Fitting a minibinder to a barstar domain protein from Pelistega

A surface that mixes charged and nonpolar side chains poses a double problem: a binder must cover the greasy parts without cutting nearby charges off from water or a partner. This site, on a barstar (barnase inhibitor) domain-containing protein from Pelistega, set a loop of tyrosine, proline, valine and phenylalanines among acidic and basic residues.

Target sequence: MAKKLTPKQEIEQGGELPKAWLNKQDELLNQLDEMGLAIFTIDCSKARNLSALLRAFAKGVDYPVFFGKDLDAFYDCLVETVAEQKAGCVLWVQELHSADPSLKADVAEIFLILNEVVKNAQEHKKIFAFVVEHAGKLSAPEPGVEPQKYAEAAE

Starting minibinder, 67 residues: SLREQGFTREERIAIYRRKHARYVKLISFQLDIIRAAGGEATEEQIDGLIELLEQFRGFLEEVRADQ

Computed backbone of the complex, before any changes:
Amino acid sequence: MAKKLTPKQEIEQGGELPKAWLNKQDELLNQLDEMGLAIFTIDCSKARNLSALLRAFAKGVDYPVFFGKDLDAFYDCLVETVAEQKAGCVLWVQELHSADPSLKADVAEIFLILNEVVKNAQEHKKIFAFVVEHAGKLSAPEPGVEPQKYAEAAE
Amino acid sequence: SLREQGFTREERIAIYRRKHARYVKLISFQLDIIRAAGGEATEEQIDGLIELLEQFRGFLEEVRADQ
């Protein structure tokens, strides 16, 4: 209770925002507008491998097309995106397949880099935050096969 | 725009220089991929370079409009 942050303070802190924001999009948009922060929508719904994940982020922030699994280019993409915003930005990440066992390591690497971008933004007195909407199941692996559910959430 | 966000001219120039350097790096990388394909570059690889060049043109127009 003593450490309850206001909405503004949660965003100023940067990094991953509480999932409660997923249900308060209008409030988030108003708060970001008041703070002069940009918001970018990252559509991960069709991203099933690392290369596709990196492209979904690049497309969402209007970053020049690049190919491959170049995590250094990904880091630079996000750092440059933040640098182009006077106060910083927030990523709204849609339908990330974070619970897909085949993507688990890749998603972990993406989050490590997102957190490095948070640190870089802080060093430059800018805000970088993100909120993540996790997808509930896999796409069908081939025609005529039912979509595969993710493994059960194990704590 | 950068100007509307309140960036100074010096800050905007620095941002444009970094973006320009990024485009040059990405274009050079894509050209290397196509060259390595030795005349067998895929349509996807060629279309990717075309898209990148169109994005670069748009960037240059943005810079010109801010002058």

The binder met the target through an N-terminal loop and two helices. Each mutant was made from the running best and compared with it. All structures and outcomes here were predicted by computer, and none was measured in an experiment.

1. The first mutant changed Q to L at position 5 and F to Q at position 7, in the binder's loop. Q5 had hydrogen-bonded to the backbone of target E84 and K86, while F7 lay against target E84, Q85 and K86. The predicted effect was negative. The binder could no longer be placed reliably, suggesting that at least one of these residues helped anchor it.

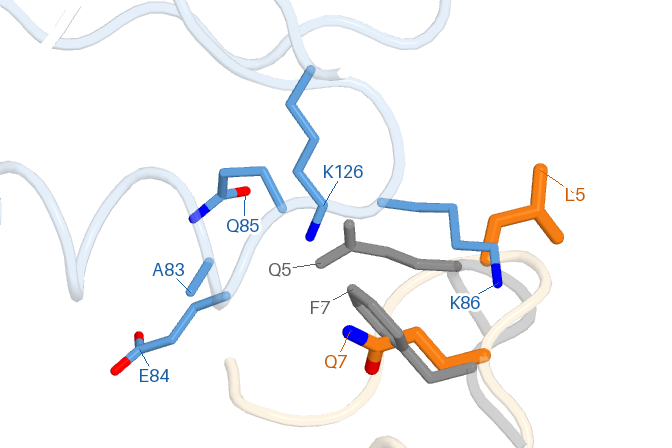
Substitutions at positions 5 and 7, overlaid on the earlier pose near target E84, Q85 and K86, with old side chains gray, new ones orange and target residues blue. Only one of the repeated predictions is pictured each time, with dashes for its possible hydrogen bonds; a bond that most other predictions lack is treated as absent in the text.

2. F to G at position 7 removed the ring resting on target E84, Q85 and K86. This mutant scored below the starting design, and its binding position was uncertain. Glycine offers no side chain and loosens a loop, and either could explain the loss.

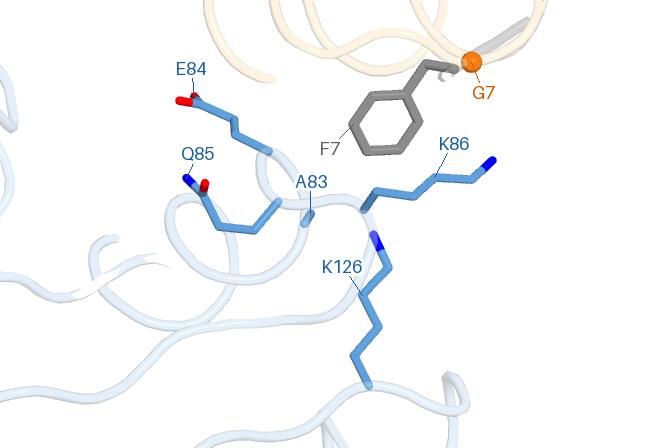
F to G at position 7, overlaid on the earlier pose near target E84, Q85 and K86.

3. In the second helix, E to A at position 51 shortened a side chain that touched target V65. Predicted affinity was about the same, and the starting design was retained. Alanine made no steady contact, so the glutamate's packing apparently contributed little at this stage.

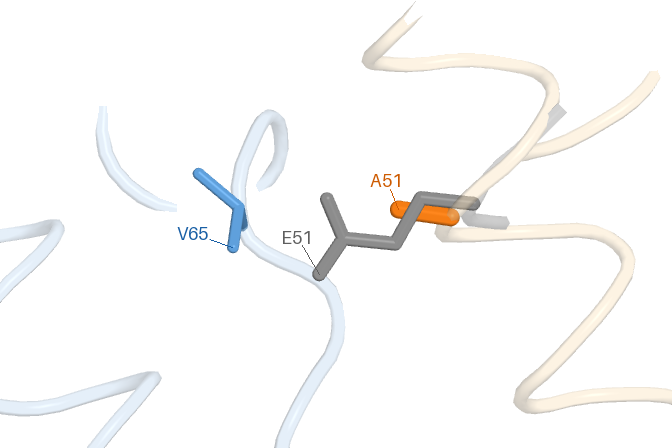
E to A at position 51, beside target V65.

4. Farther along that helix, E to R at position 62 reversed the charge of a residue with no steady target partner. The modelled interaction got stronger, and this mutant became the running best. Binder R62 formed a salt bridge with target D62, probably replacing repulsion between acids with attraction. Elsewhere, binder K19 gained a hydrogen bond to the backbone of target D62.

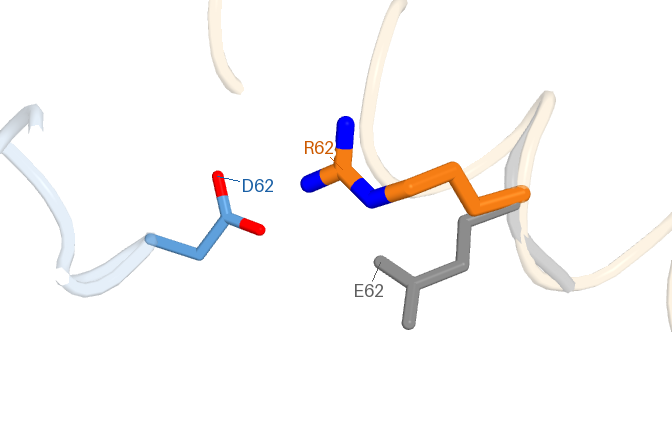
E to R at position 62 near target D62, with the old binder overlaid on the new pose.

5. In the first helix, R to Y at position 18 replaced an arginine that formed a salt bridge with target E84. The mutant scored about level with the running best and was not kept. Tyrosine hydrogen-bonded to target E80 instead, perhaps offsetting the lost bridge.

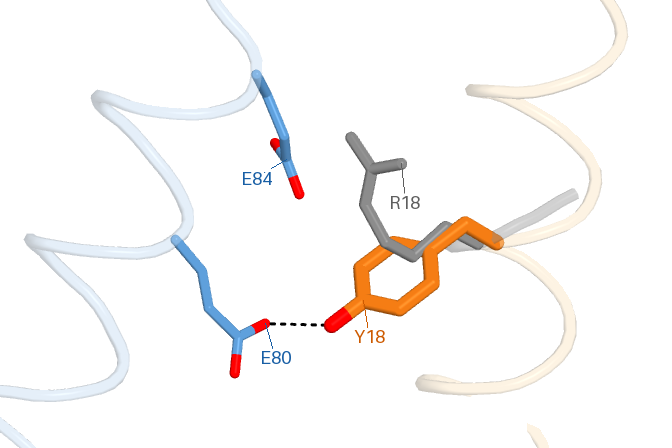
R to Y at position 18, with target E80 and E84.

6. R to I at position 22 altered a first-helix residue lying against target Y63 and P64. Predicted affinity was higher, and the substitution was carried forward. Isoleucine touched the same residues, while binder R18 gained a salt bridge with target E80. A compact hydrocarbon probably suited these rings better, and removing the charge may have left E80 free for the neighbouring arginine.

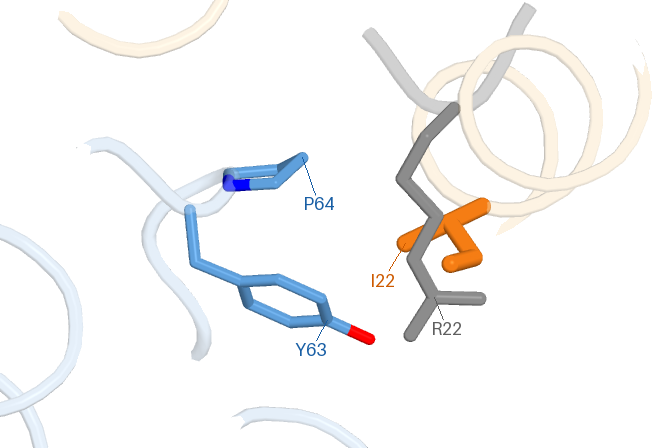
R to I at position 22, with target Y63 and P64.

7. This mutant paired Y to W at position 23 with R to H at position 62. The tyrosine had touched target P64, and the arginine had bridged to target D62. It was predicted to bind far worse. Tryptophan still met P64, but binder I22 lost that contact, and histidine found no steady partner. The missing salt bridge was a plausible cause, though the bulkier ring may have contributed.

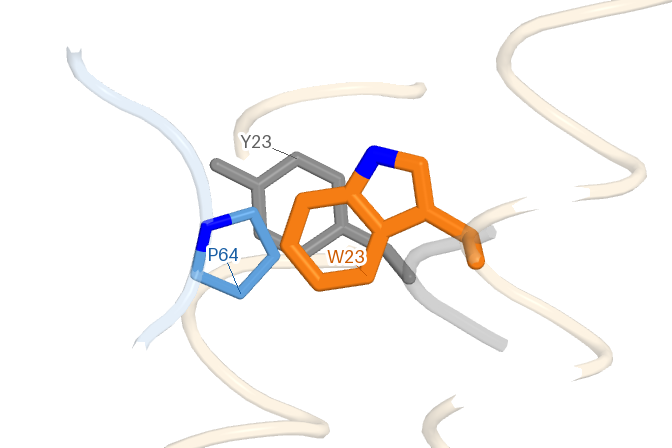
Y to W at position 23, beside target P64.

8. Three substitutions came together: F to Y at position 7, E to M at position 51 and R to H at position 62. F7 had covered target E84, Q85 and K86, while E51 and R62 formed salt bridges with target K59 and D62, respectively. The predicted effect was strongly negative. No dependable arrangement of the complex emerged. Histidine at 62 was shared with the previous mutant, making it a suspect, but it was never tested alone.

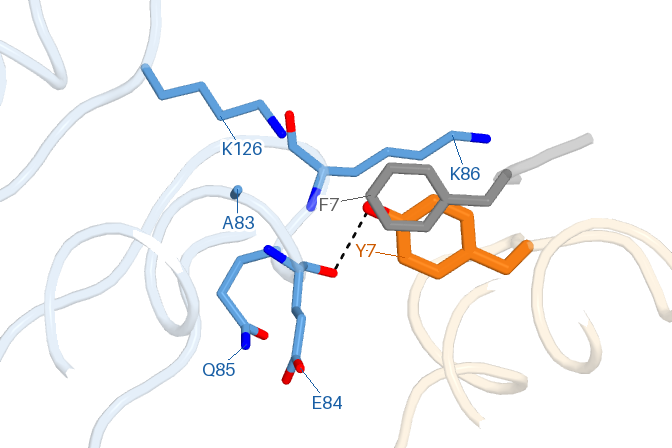
F to Y at position 7, near target E84, Q85 and K86.

9. The first helix received I to F at position 15, K to R at position 19 and L to Y at position 26. I15 had touched target E84, K19 had formed a salt bridge with it, and L26 had met target P64 and F66. The mutant scored above the running best and replaced it. With those contacts preserved, F15 also reached target A83 and Y26 reached target V65. R19 added packing against target Y63 and P64 and a hydrogen bond to the backbone of target D62. The larger side chains probably filled the interface more completely, although their contributions could not be separated.

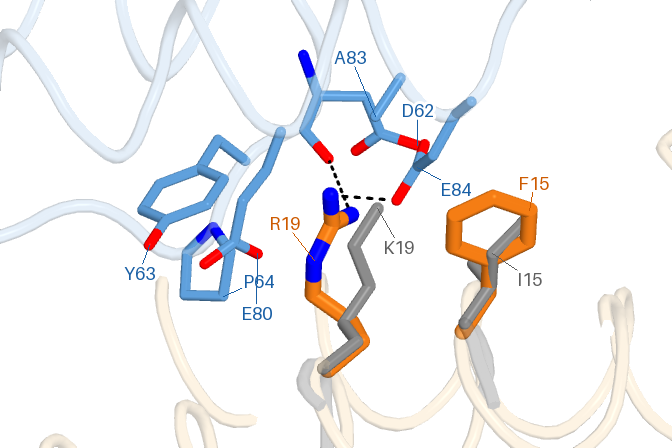
I to F at position 15 and K to R at position 19, with target D62, Y63, P64, A83 and E84.

10. R to Y at position 19 was combined with G to L at position 48 and L to A at position 52. R19 had engaged target D62, Y63, P64 and E84; in the second helix, G48 had grazed target F67 and L52 had rested on target P64 and V65. Predicted affinity was much lower. The binder's placement was too uncertain to interpret, leaving lost charge, lost packing and crowding all possible.

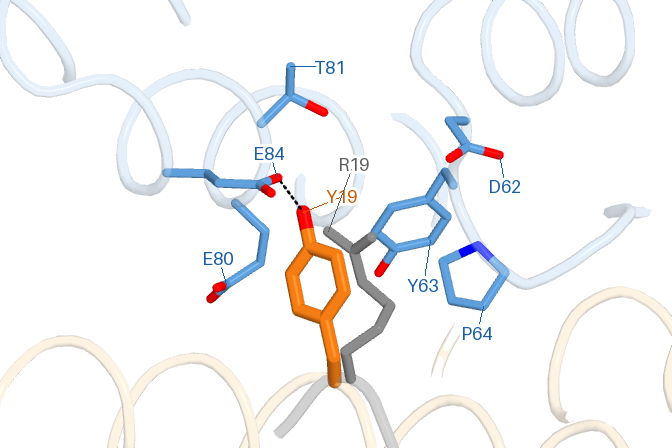
R to Y at position 19, near target D62, Y63, P64 and E84.

11. R to H at position 19 changed only the arginine spanning target D62, Y63, P64 and E84. The modelled interaction got much weaker. Histidine touched target E80 and hydrogen-bonded to E84, but lost the salt bridge and the contacts with the target's loop. Being shorter and mostly uncharged, it probably could not link the two parts of the site.

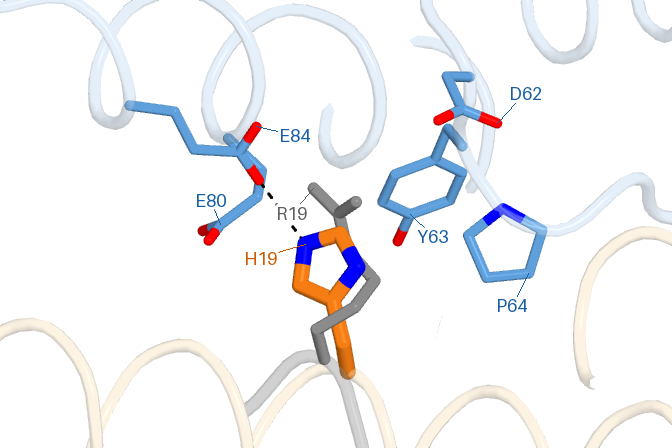
R to H at position 19, with target D62, Y63, P64, E80 and E84.

12. I to L at position 13 and I to K at position 33 changed first-helix residues that lacked steady target contacts. The predicted effect was neutral, and neither was kept. The new side chains did not engage the target either, which likely explained the tolerance.

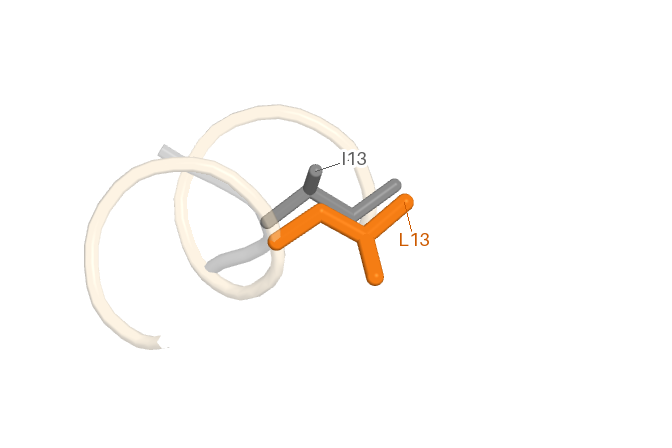
I to L at position 13, with no target residue near enough to draw.

13. In the binder's loop, Q to H at position 5 replaced a glutamine that hydrogen-bonded to target Q85 and the backbone of target E84 and K86. This mutant was predicted to bind worse. Histidine only brushed K86, suggesting that its ring could not reproduce the bonding geometry of the flexible amide. A new salt bridge from binder E44 to target R55 apparently did not compensate.

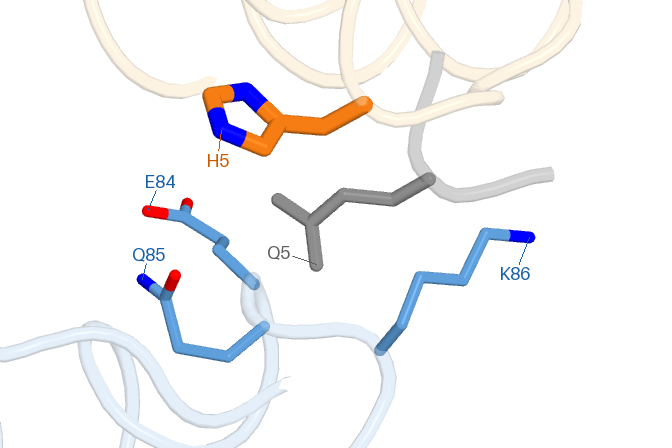
Q to H at position 5, with target E84, Q85 and K86.

14. F to G at position 15 accompanied R to K at position 19. The ring had lain against target A83 and E84, and the arginine had linked E84 to target D62, Y63 and P64. The mutant scored below the running best. Glycine made no steady contact, while lysine kept only P64 and the E84 salt bridge. Binder L2 and Q5 also lost contact with E84, so the cost may have spread beyond the substituted positions.

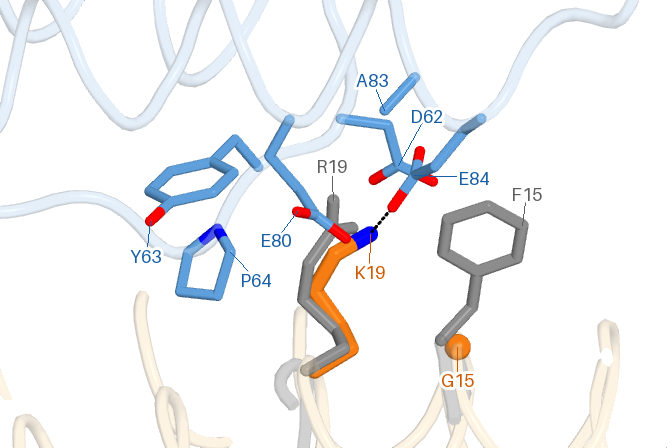
F to G at position 15 and R to K at position 19, with target D62, Y63, P64, A83 and E84.

15. The next mutant carried Q to R at position 5, R to K at position 19 and I to R at position 22. Q5 had bonded to target E84 through K86, R19 had joined target D62, Y63 and P64 to E84, and I22 had touched target Y63 and P64. Predicted affinity was far lower. Yet K19 formed salt bridges with target D62 and E84, and R22 with target E80 and E84. R5 kept a bond to target Q85 but lost the backbone bonds, and binder L2, F7 and Y26 lost some packing. The added ion pairs seemingly could not repay a poorer fit.

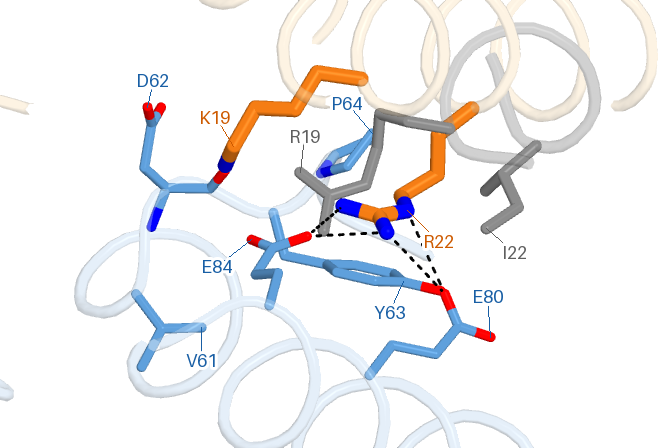
R to K at position 19 and I to R at position 22, with target D62, Y63, P64, E80 and E84.

16. R to N at position 19 and Y to P at position 26 replaced the arginine between target D62 and E84 and the ring covering target P64, V65 and F66. The mutant scored far below the running best and could not be positioned with confidence. Asparagine lacks arginine's reach and charge, and proline tends to disrupt helices, so either could have been responsible.

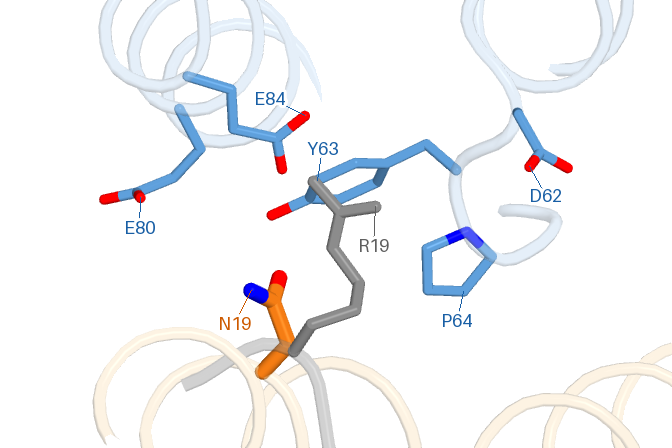
R to N at position 19, near target D62, Y63, P64 and E84.

17. H to E at position 20 was paired with G to V at position 48. The histidine had no steady target partner, and the glycine only skimmed target F67. The predicted effect was positive, and both were carried forward. V48 nestled against target R55, F66 and F67, while binder I33 gained contact with F67 and binder E44 formed a salt bridge with R55. Since E20 made no steady contact, added packing by valine seemed the likelier explanation, though neither substitution was tested alone.

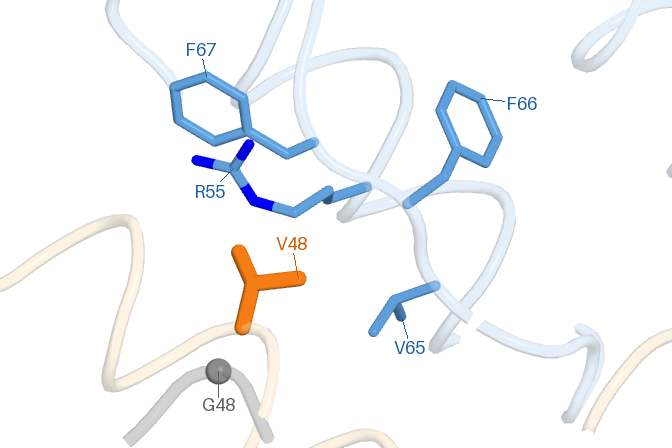
G to V at position 48, with target R55, V65, F66 and F67.

18. Q to L at position 30 and I to K at position 33 altered first-helix residues beside target F67, which the glutamine grazed and the isoleucine now rested against. Predicted affinity was essentially unchanged, and the running best stayed. Both new side chains met F67, while binder V48 lost contact with target F66, so gains and losses may have cancelled.

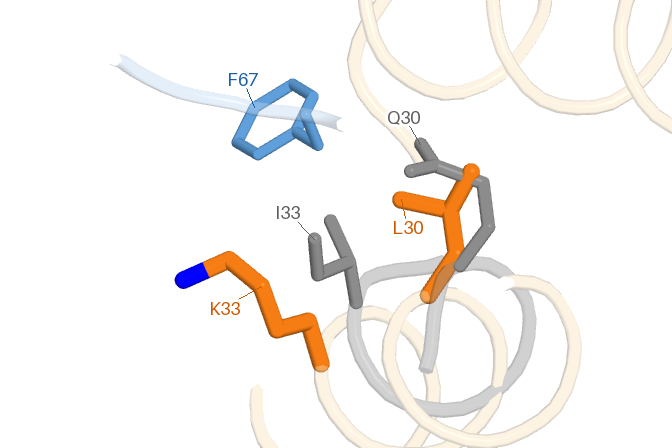
Q to L at position 30 and I to K at position 33, beside target F67.

19. I to K at position 33, on its own, replaced the isoleucine lying against target F67. The modelled interaction got weaker. Lysine made no steady contact, and binder V48 again lost target F66. Context probably explained the earlier tolerance: in mutant 12, I33 had no contact to lose, and in mutant 18, binder L30 may have compensated.

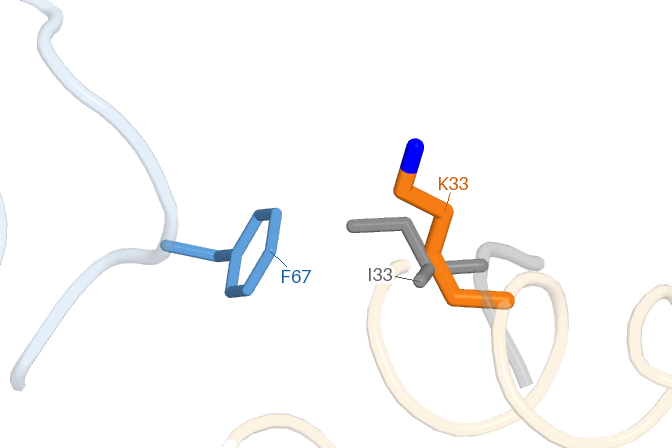
I to K at position 33, beside target F67.

The best design overall was mutant 17, which had a confidently modelled interface and was predicted to bind far better than the start. It accumulated F15, R19, E20, I22, Y26, V48 and R62.

Final sequence: SLREQGFTREERIAFYRRREAIYVKYISFQLDIIRAAGGEATEEQIDVLIELLEQFRGFLERVRADQ

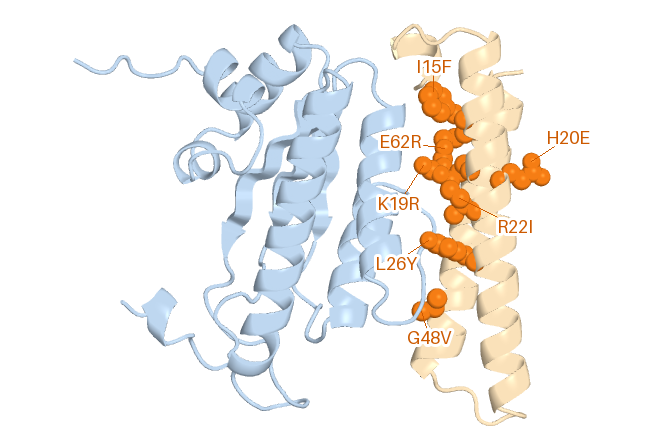
The final complex, with the target pale blue, the binder pale orange and side chains that differ from the start shown as orange spheres.

Against this target, the predictions favored nonpolar and aromatic cover over the target's loop from Y63 to F67, supplied by binder I22, Y23, Y26, I33, V48 and L52. Around it they favored well-placed charges: a long, positive arginine at binder position 19 linking target E84 to that loop, and another at position 62 facing target D62. Binder R18 and E44 also paired with target E80 and R55. Along target A83 to K86, the preferred arrangement was a hydrogen-bonding glutamine at binder position 5 with phenylalanines at 7 and 15.

The predictions disfavored histidine at binder position 5 or 19, removing the ring at 7, and lysine alone at 33 once that position touched the target. They also cautioned against judging by salt bridges alone, since a mutant could gain them while losing packing, backbone hydrogen bonds and predicted affinity.